# Side-chain substitutions in a minibinder against Ndas_5102

The target was the bacterial UPF0336 protein Ndas_5102. Its binding site comprised an exposed β-strand edge and the neighbouring helices and loops.

Target sequence: MAINPDYLGREYPAPEAYEVTRGKIREFAEAVNDPNPVYTDQASARAAGHPDVVAPPTFPVILGMAGSAQAIADPDLGLDFSRVVHGDQSFRYSRPLHAGDVLSSVTRITAIRALGGNELITLETAAHDADGEHVVTATMMLVARGGEA

Starting 92-residue minibinder: SSELLQLVVAAKALEVLYAPYAQKYSPLEASISMDDDGILRVSIEIRRRGTDEVITLSYEKKMTEDDLRAIADDVGLEFVVDEDGEMYVRPR

The predicted pose of the binder on its target:
Amino acid sequence: MAINPDYLGREYPAPEAYEVTRGKIREFAEAVNDPNPVYTDQASARAAGHPDVVAPPTFPVILGMAGSAQAIADPDLGLDFSRVVHGDQSFRYSRPLHAGDVLSSVTRITAIRALGGNELITLETAAHDADGEHVVTATMMLVARGGEA
Amino acid sequence: SSELLQLVVAAKALEVLYAPYAQKYSPLEASISMDDDGILRVSIEIRRRGTDEVITLSYEKKMTEDDLRAIADDVGLEFVVDEDGEMYVRPR
């Protein structure tokens, strides 16, 4: 086992809150080529019952990627992160994200496994709003490989 | 990069599945995985706002090179297979 199992459950609080902006939501929606007006038009989003434009359902990957970067940078894990690949992803919502949300997130290592010369790490990034209410958890698997050339 | 390709494929697949419902429904759970056989599985559980109505939408497909190329083209990226067979995307 290359990873110290005592790091199971290790937490990485985001150093700053993440503000969900209309501009970032539009950028994301354009990247996936979805013209649905709930992502870009405040009147349409409000008519649908949202406080502001909503984020597409995979938008929380931004938080998960930031959390994975914290874990990758942690020298104590004992992994060779020279070749990290993101694998399976999931999202569990208490409510949709909308523009104006300010999210505090914490990333936690929930599983560490060795498989076929690779190290597999599962990370959960839980995001809470300014009132302390859970909004979304993004779960992400990282695969840390030995050199590939 | 191949990481960007995976992210784009995942986001696009889930968005296509969810898009007809985005006006009246909100997501509860979503998942994306690829198994050892190259089968992409996407699911999303959604709730109609203001009700207890819950629907699960799912999609699975064995992803081919043509499938990946089509997704890349749809979002304006160039799909590339290098001489080692590695697949990735880059700006045009």

In the starting model, the binder's first strand paired with target Gln89, Phe91 and Tyr93, while its first helix ran from target His86 towards Val32 and Pro57. All structures and binding effects were computed, and none can be taken as confirmed without experiment. Each trial was compared with the parent sequence, meaning the best design at that point. Substitutions always refer to the binder.

## 1. Leu28→Tyr

The Leu28→Tyr variant was predicted to bind the target far worse, and was dropped. Both residues made the same backbone hydrogen bond from the first strand to target Tyr93. The larger ring may have been hard to accommodate, but the contacts did not explain the loss.

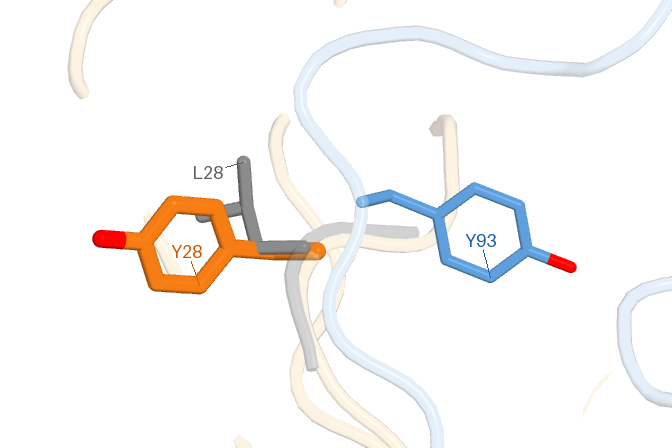
Leu28→Tyr beside target Tyr93, with the old side chain in gray, the new one in orange and the target in blue. These views use one predicted model apiece and draw its polar contacts as dashes; the text counts only contacts that most of the models share.

## 2. Leu28→Val

Leu28→Val emerged as probably indistinguishable from the parent sequence in predicted binding. The backbone bond to target Tyr93 again persisted, and a smaller aliphatic side chain appeared sufficient. Leucine was retained.

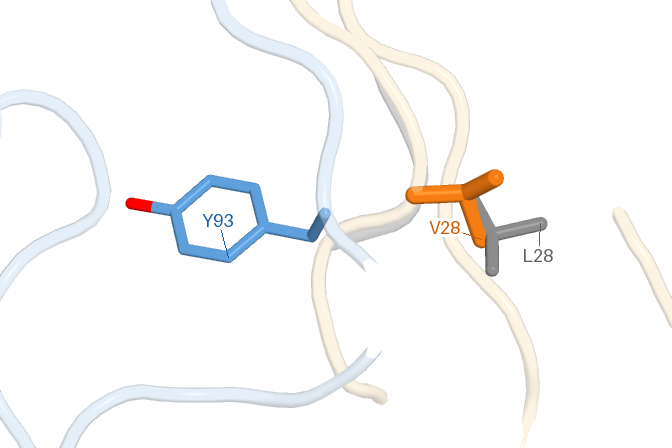
Leu28→Val beside target Tyr93.

## 3. Arg49→Val

Arg49→Val was expected to leave the binder holding the target about as tightly. The loop arginine had touched target Ala48 and His50 and hydrogen-bonded to both, whereas valine rested against target Gly49. Those polar contacts therefore seemed to add little net benefit. The substitution was not adopted.

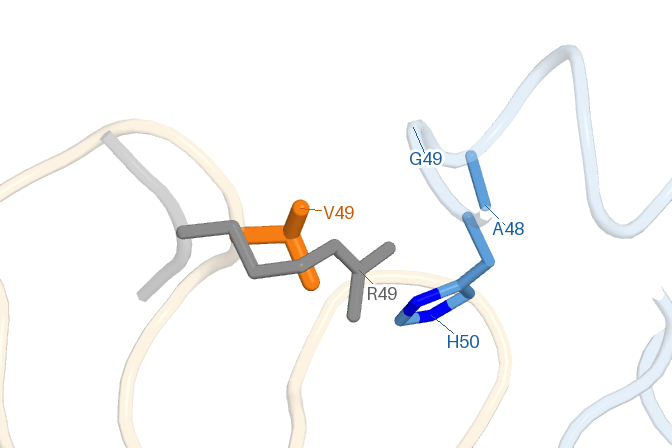
Arg49→Val with target Ala48, Gly49 and His50.

## 4. Glu3→Phe

Glu3→Phe was evaluated, and this binder was predicted to bind more strongly than the parent sequence. Near the start of the first helix, glutamate had lain against target His86 and hydrogen-bonded to it. Phenylalanine instead met target Leu142, and covering that nonpolar surface plausibly outweighed the lost bond. Phe3 was carried forward.

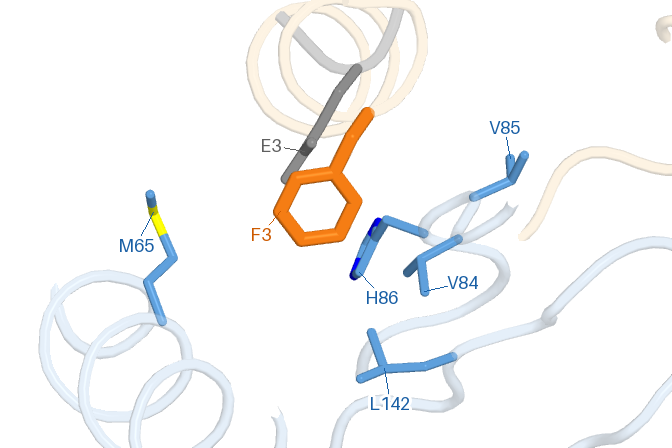
Glu3→Phe with target Met65, Val84, Val85, His86 and Leu142.

## 5. Lys12→Tyr

The Lys12→Tyr variant was modelled as binding the target better. Both residues touched target Val32 from the first helix, although tyrosine gave up lysine's hydrogen bond to its backbone. Nearby, binder Ala11 gained contact with target Thr58, and binder Glu15 exchanged a hydrogen bond to target Tyr39 for one to the Thr58 backbone. Glu15 also lost contact with the like-charged target Asp34, so the benefit may have come from a reseated helix. Tyr12 joined the parent sequence.

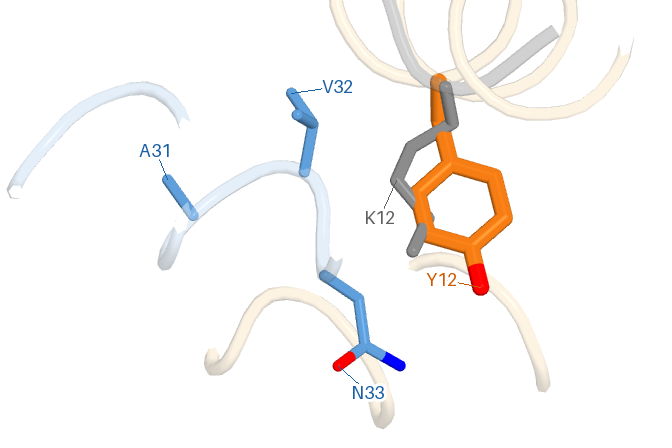
Lys12→Tyr with target Ala31, Val32 and Asn33.

## 6. Ala30→Ser

Ala30→Ser registered in the predictions as probably looser than the parent sequence. Serine kept the strand's backbone bond to target Phe91 and added a hydrogen bond to target Tyr93, while binder Ile32 lost its packing against target Gln89. A hydroxyl must shed water to enter an interface, and the new bond may not have repaid that cost. Alanine was kept.

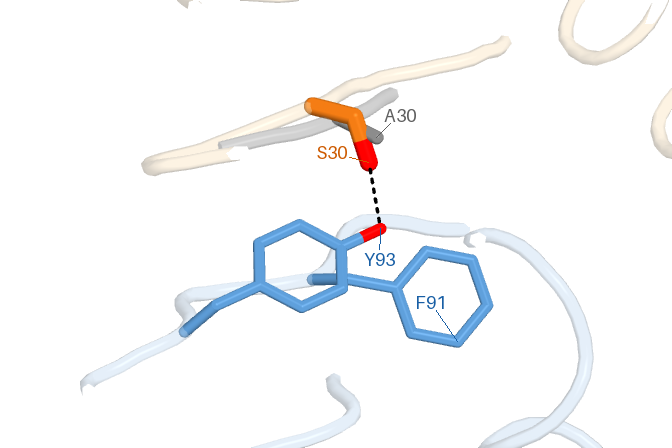
Ala30→Ser with target Phe91 and Tyr93.

## 7. Glu29→Ile

By the computed estimate, Glu29→Ile probably left the binder less tightly bound. Glutamate, on the first strand, had lain against the oppositely charged target Arg92, whereas isoleucine only grazed Arg92 and Phe91. Binder Leu7 also lost contact with target Met65, and binder Glu15 packed less with target Thr58. No single change clearly accounted for the result, and the variant was set aside.

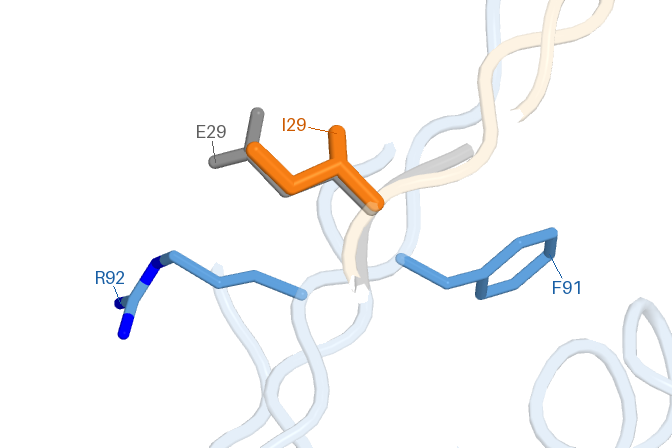
Glu29→Ile with target Phe91 and Arg92.

## 8. Leu28→Val and Ala30→Trp

Leu28→Val and Ala30→Trp were evaluated together, and predicted binding was far weaker than for the parent sequence. Both positions kept their backbone bonds, and tryptophan pressed against target Pro57, Thr58 and Phe91. However, binder Phe3 lost contact with target Phe81, Gly87 and Leu142, suggesting that the bulky indole displaced the helix. Valine alone had been neutral in an earlier parent sequence, making tryptophan the likelier cause. Neither was kept.

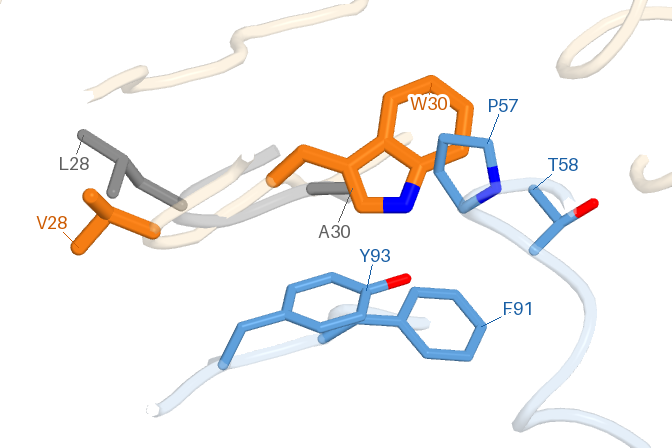
Ala30→Trp and Leu28→Val with target Pro57, Thr58, Phe91 and Tyr93.

## 9. Leu7→His

The Leu7→His variant was computed to bind the target far worse. Leucine had reached from the first helix to target Val61, Met65 and Gln89. Histidine gained a hydrogen bond to Gln89 but lost Met65, and binder Glu15 lost its hydrogen bonds to target Thr58. A polar ring probably suited this largely hydrophobic patch poorly, and leucine remained.

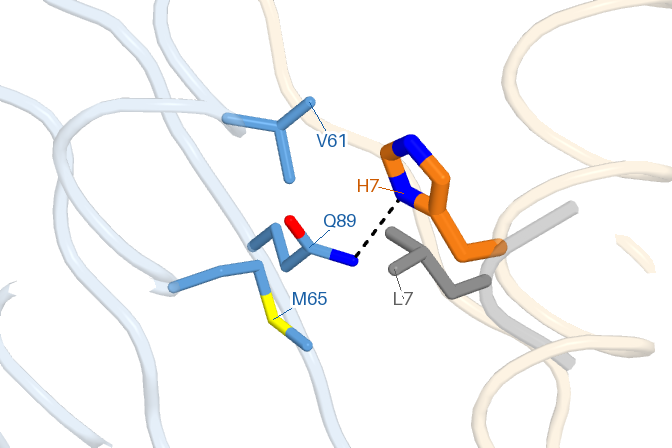
Leu7→His with target Val61, Met65 and Gln89.

## 10. Ala10→Lys and Val16→Lys

Ala10→Lys with Val16→Lys emerged as probably tighter than the parent sequence in the model. Neither helix position had previously made a consistent target contact. Lys10 lay against target His86 and hydrogen-bonded to its side chain and to the backbones of His86 and Gly87, while Lys16 bonded to the backbones of target Val32 and Asn33. The long, amine-tipped side chains apparently reached acceptors unavailable to alanine and valine. Their separate contributions were not resolved, and both were carried forward.

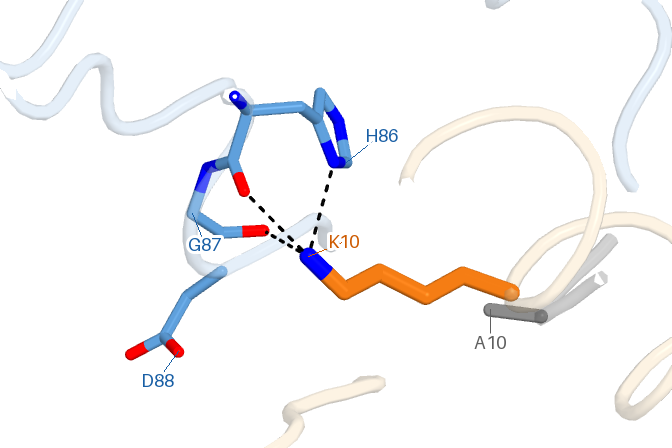
Ala10→Lys with target His86, Gly87 and Asp88.

## 11. Lys16→Arg

Lys16→Arg was predicted to leave binding about as tight as before. Arginine preserved the bonds to the backbones of target Val32 and Asn33 and added a salt bridge with target Asp34. Competition from water may have limited the value of that ion pair. Lysine stayed in place.

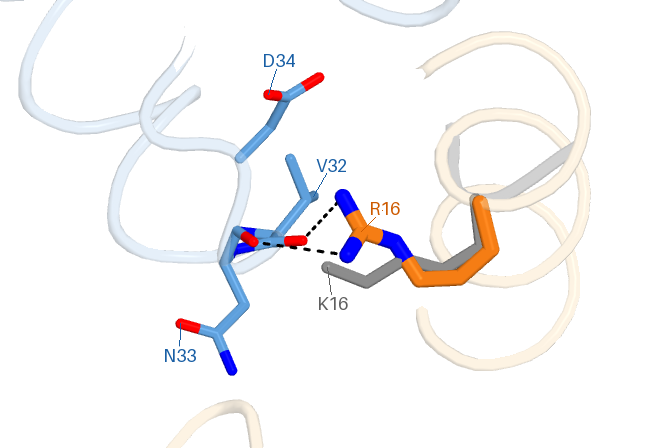
Lys16→Arg with target Val32, Asn33 and Asp34.

## 12. Gln23→Ala

On evaluation, Gln23→Ala gave a binder expected to bind about as strongly as the parent sequence. The loop glutamine had only brushed target Asn36, Val38, Ser44 and Ala48, and alanine stayed marginally in reach of Asn36 and Ala48. There was seemingly little interaction to lose, and the parent sequence was unchanged.

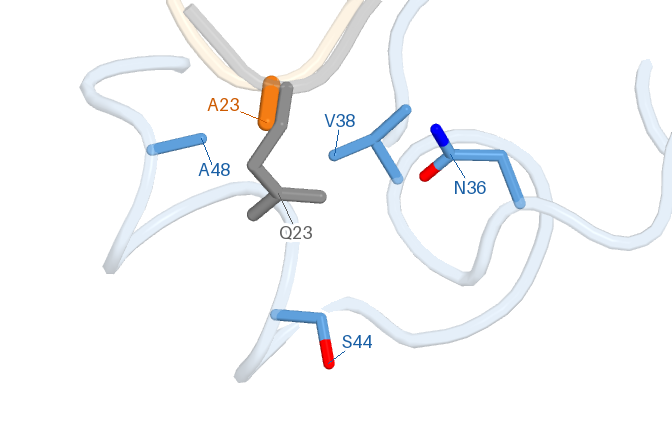
Gln23→Ala with target Asn36, Val38, Ser44 and Ala48.

## 13. Tyr12→Lys

The Tyr12→Lys variant, which restored the starting residue, was predicted to bind the target worse. Lysine made fuller contact with target Val32 than tyrosine did, but binder Lys16 lost its bonds to the backbones of target Val32 and Asn33. Two lysines one helical turn apart may have repelled each other, although tyrosine had also been favored before Lys16 was present. Tyr12 was retained.

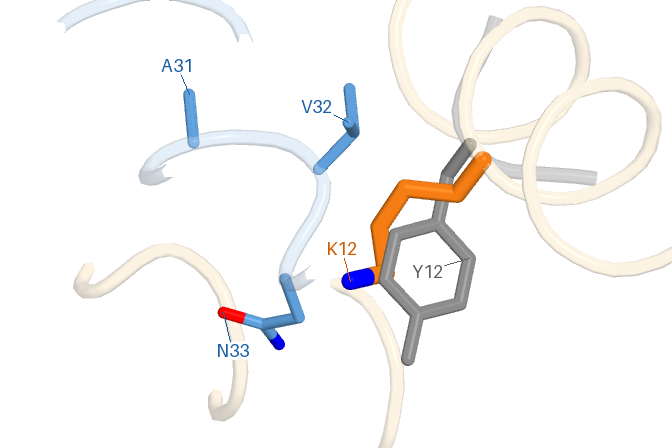
Tyr12→Lys with target Ala31, Val32 and Asn33.

## 14. Glu29→Asp

Glu29→Asp was probably indistinguishable from the parent sequence in computed affinity, and was not adopted. The shorter acid kept the negative charge but only skimmed target Phe91, Arg92 and Tyr93. Glutamate's close packing against Arg92 thus appeared dispensable.

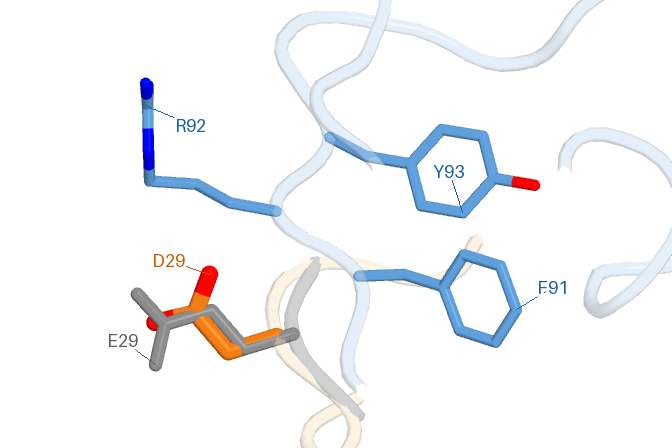
Glu29→Asp with target Phe91, Arg92 and Tyr93.

## 15. Phe3→Asp and Ile44→Ser

Together, Phe3→Asp and Ile44→Ser probably left modelled binding just as tight. Phenylalanine had contacted target Phe81, Val84, Val85, His86 and Leu142. Aspartate kept only Val85 and His86 but hydrogen-bonded to the His86 backbone and side chain. On the second strand, serine lost isoleucine's faint contact with target Pro57. Polar bonds may have compensated for nonpolar packing at position 3, though the paired substitution left this uncertain. Neither was carried forward.

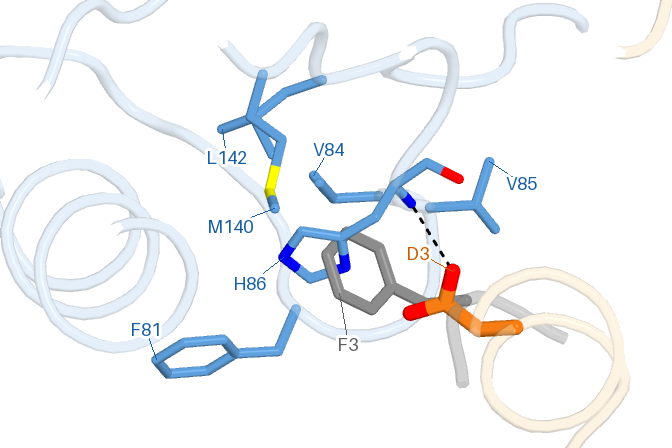
Phe3→Asp with target Phe81, Val84, Val85, His86, Met140 and Leu142.

## 16. Glu29→Leu and Glu86→His

Glu29→Leu and Glu86→His were evaluated as a pair, and predicted binding was about as strong as for the parent sequence. Leucine maintained the packing against target Arg92. On the binder's fifth strand, histidine lost glutamate's salt bridge with target Arg145 and found no lasting partner. Unless the effects cancelled, neither acid was essential. The parent sequence was kept.

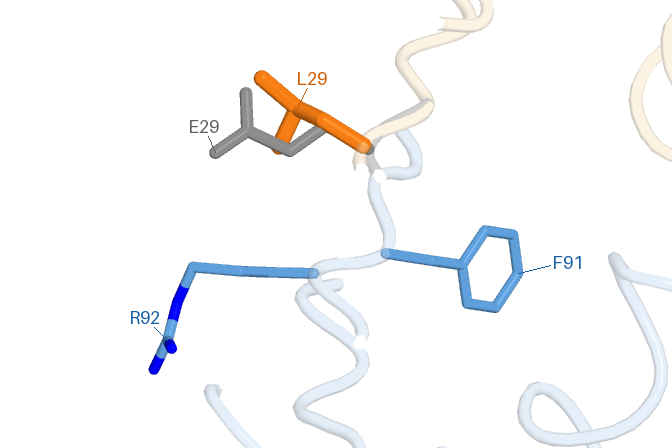
Glu29→Leu with target Phe91 and Arg92.

## The best design and the target's preferences

The best design came from trial 10 and carried Glu3→Phe, Ala10→Lys, Lys12→Tyr and Val16→Lys. It was predicted to bind far better than the starting design, with a confidently modelled interface.

Final sequence: SSFLLQLVVKAYALEKLYAPYAQKYSPLEASISMDDDGILRVSIEIRRRGTDEVITLSYEKKMTEDDLRAIADDVGLEFVVDEDGEMYVRPR

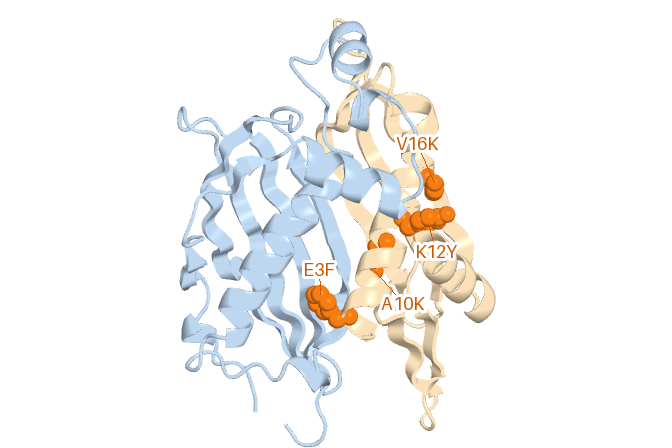
The final complex, with the target in pale blue, the binder in pale orange and side chains that differ from the start as orange spheres.

The predictions favored a binder strand paired through the backbones of Leu28, Ala30 and Ile32 with target Tyr93, Phe91 and Gln89. Position 28 accepted leucine or valine, and position 30 did best with small, nonpolar alanine. Position 29 tolerated glutamate, aspartate or, in a paired trial, leucine, suggesting that either complementary charge or packing against target Arg92 sufficed.

Along the binder's first helix, the predictions favored hydrophobic Leu7 against target Val61 and Met65, and tyrosine over lysine at position 12. Phenylalanine surpassed glutamate at position 3, although aspartate matched it alongside Ile44→Ser. Long hydrogen-bond donors at positions 10 and 16 were favored together, reaching the target backbone at His86 and Gly87 and at Val32 and Asn33. Binder Leu14, Glu15 and Tyr18 covered the region around target Pro57 and Thr58 but were never varied.

The predictions disfavored tyrosine at binder position 28, isoleucine at 29, serine and probably tryptophan at 30, and histidine at 7. An added hydrogen bond or salt bridge did not by itself ensure tighter predicted binding, particularly where a polar group replaced a nonpolar side chain already in the interface.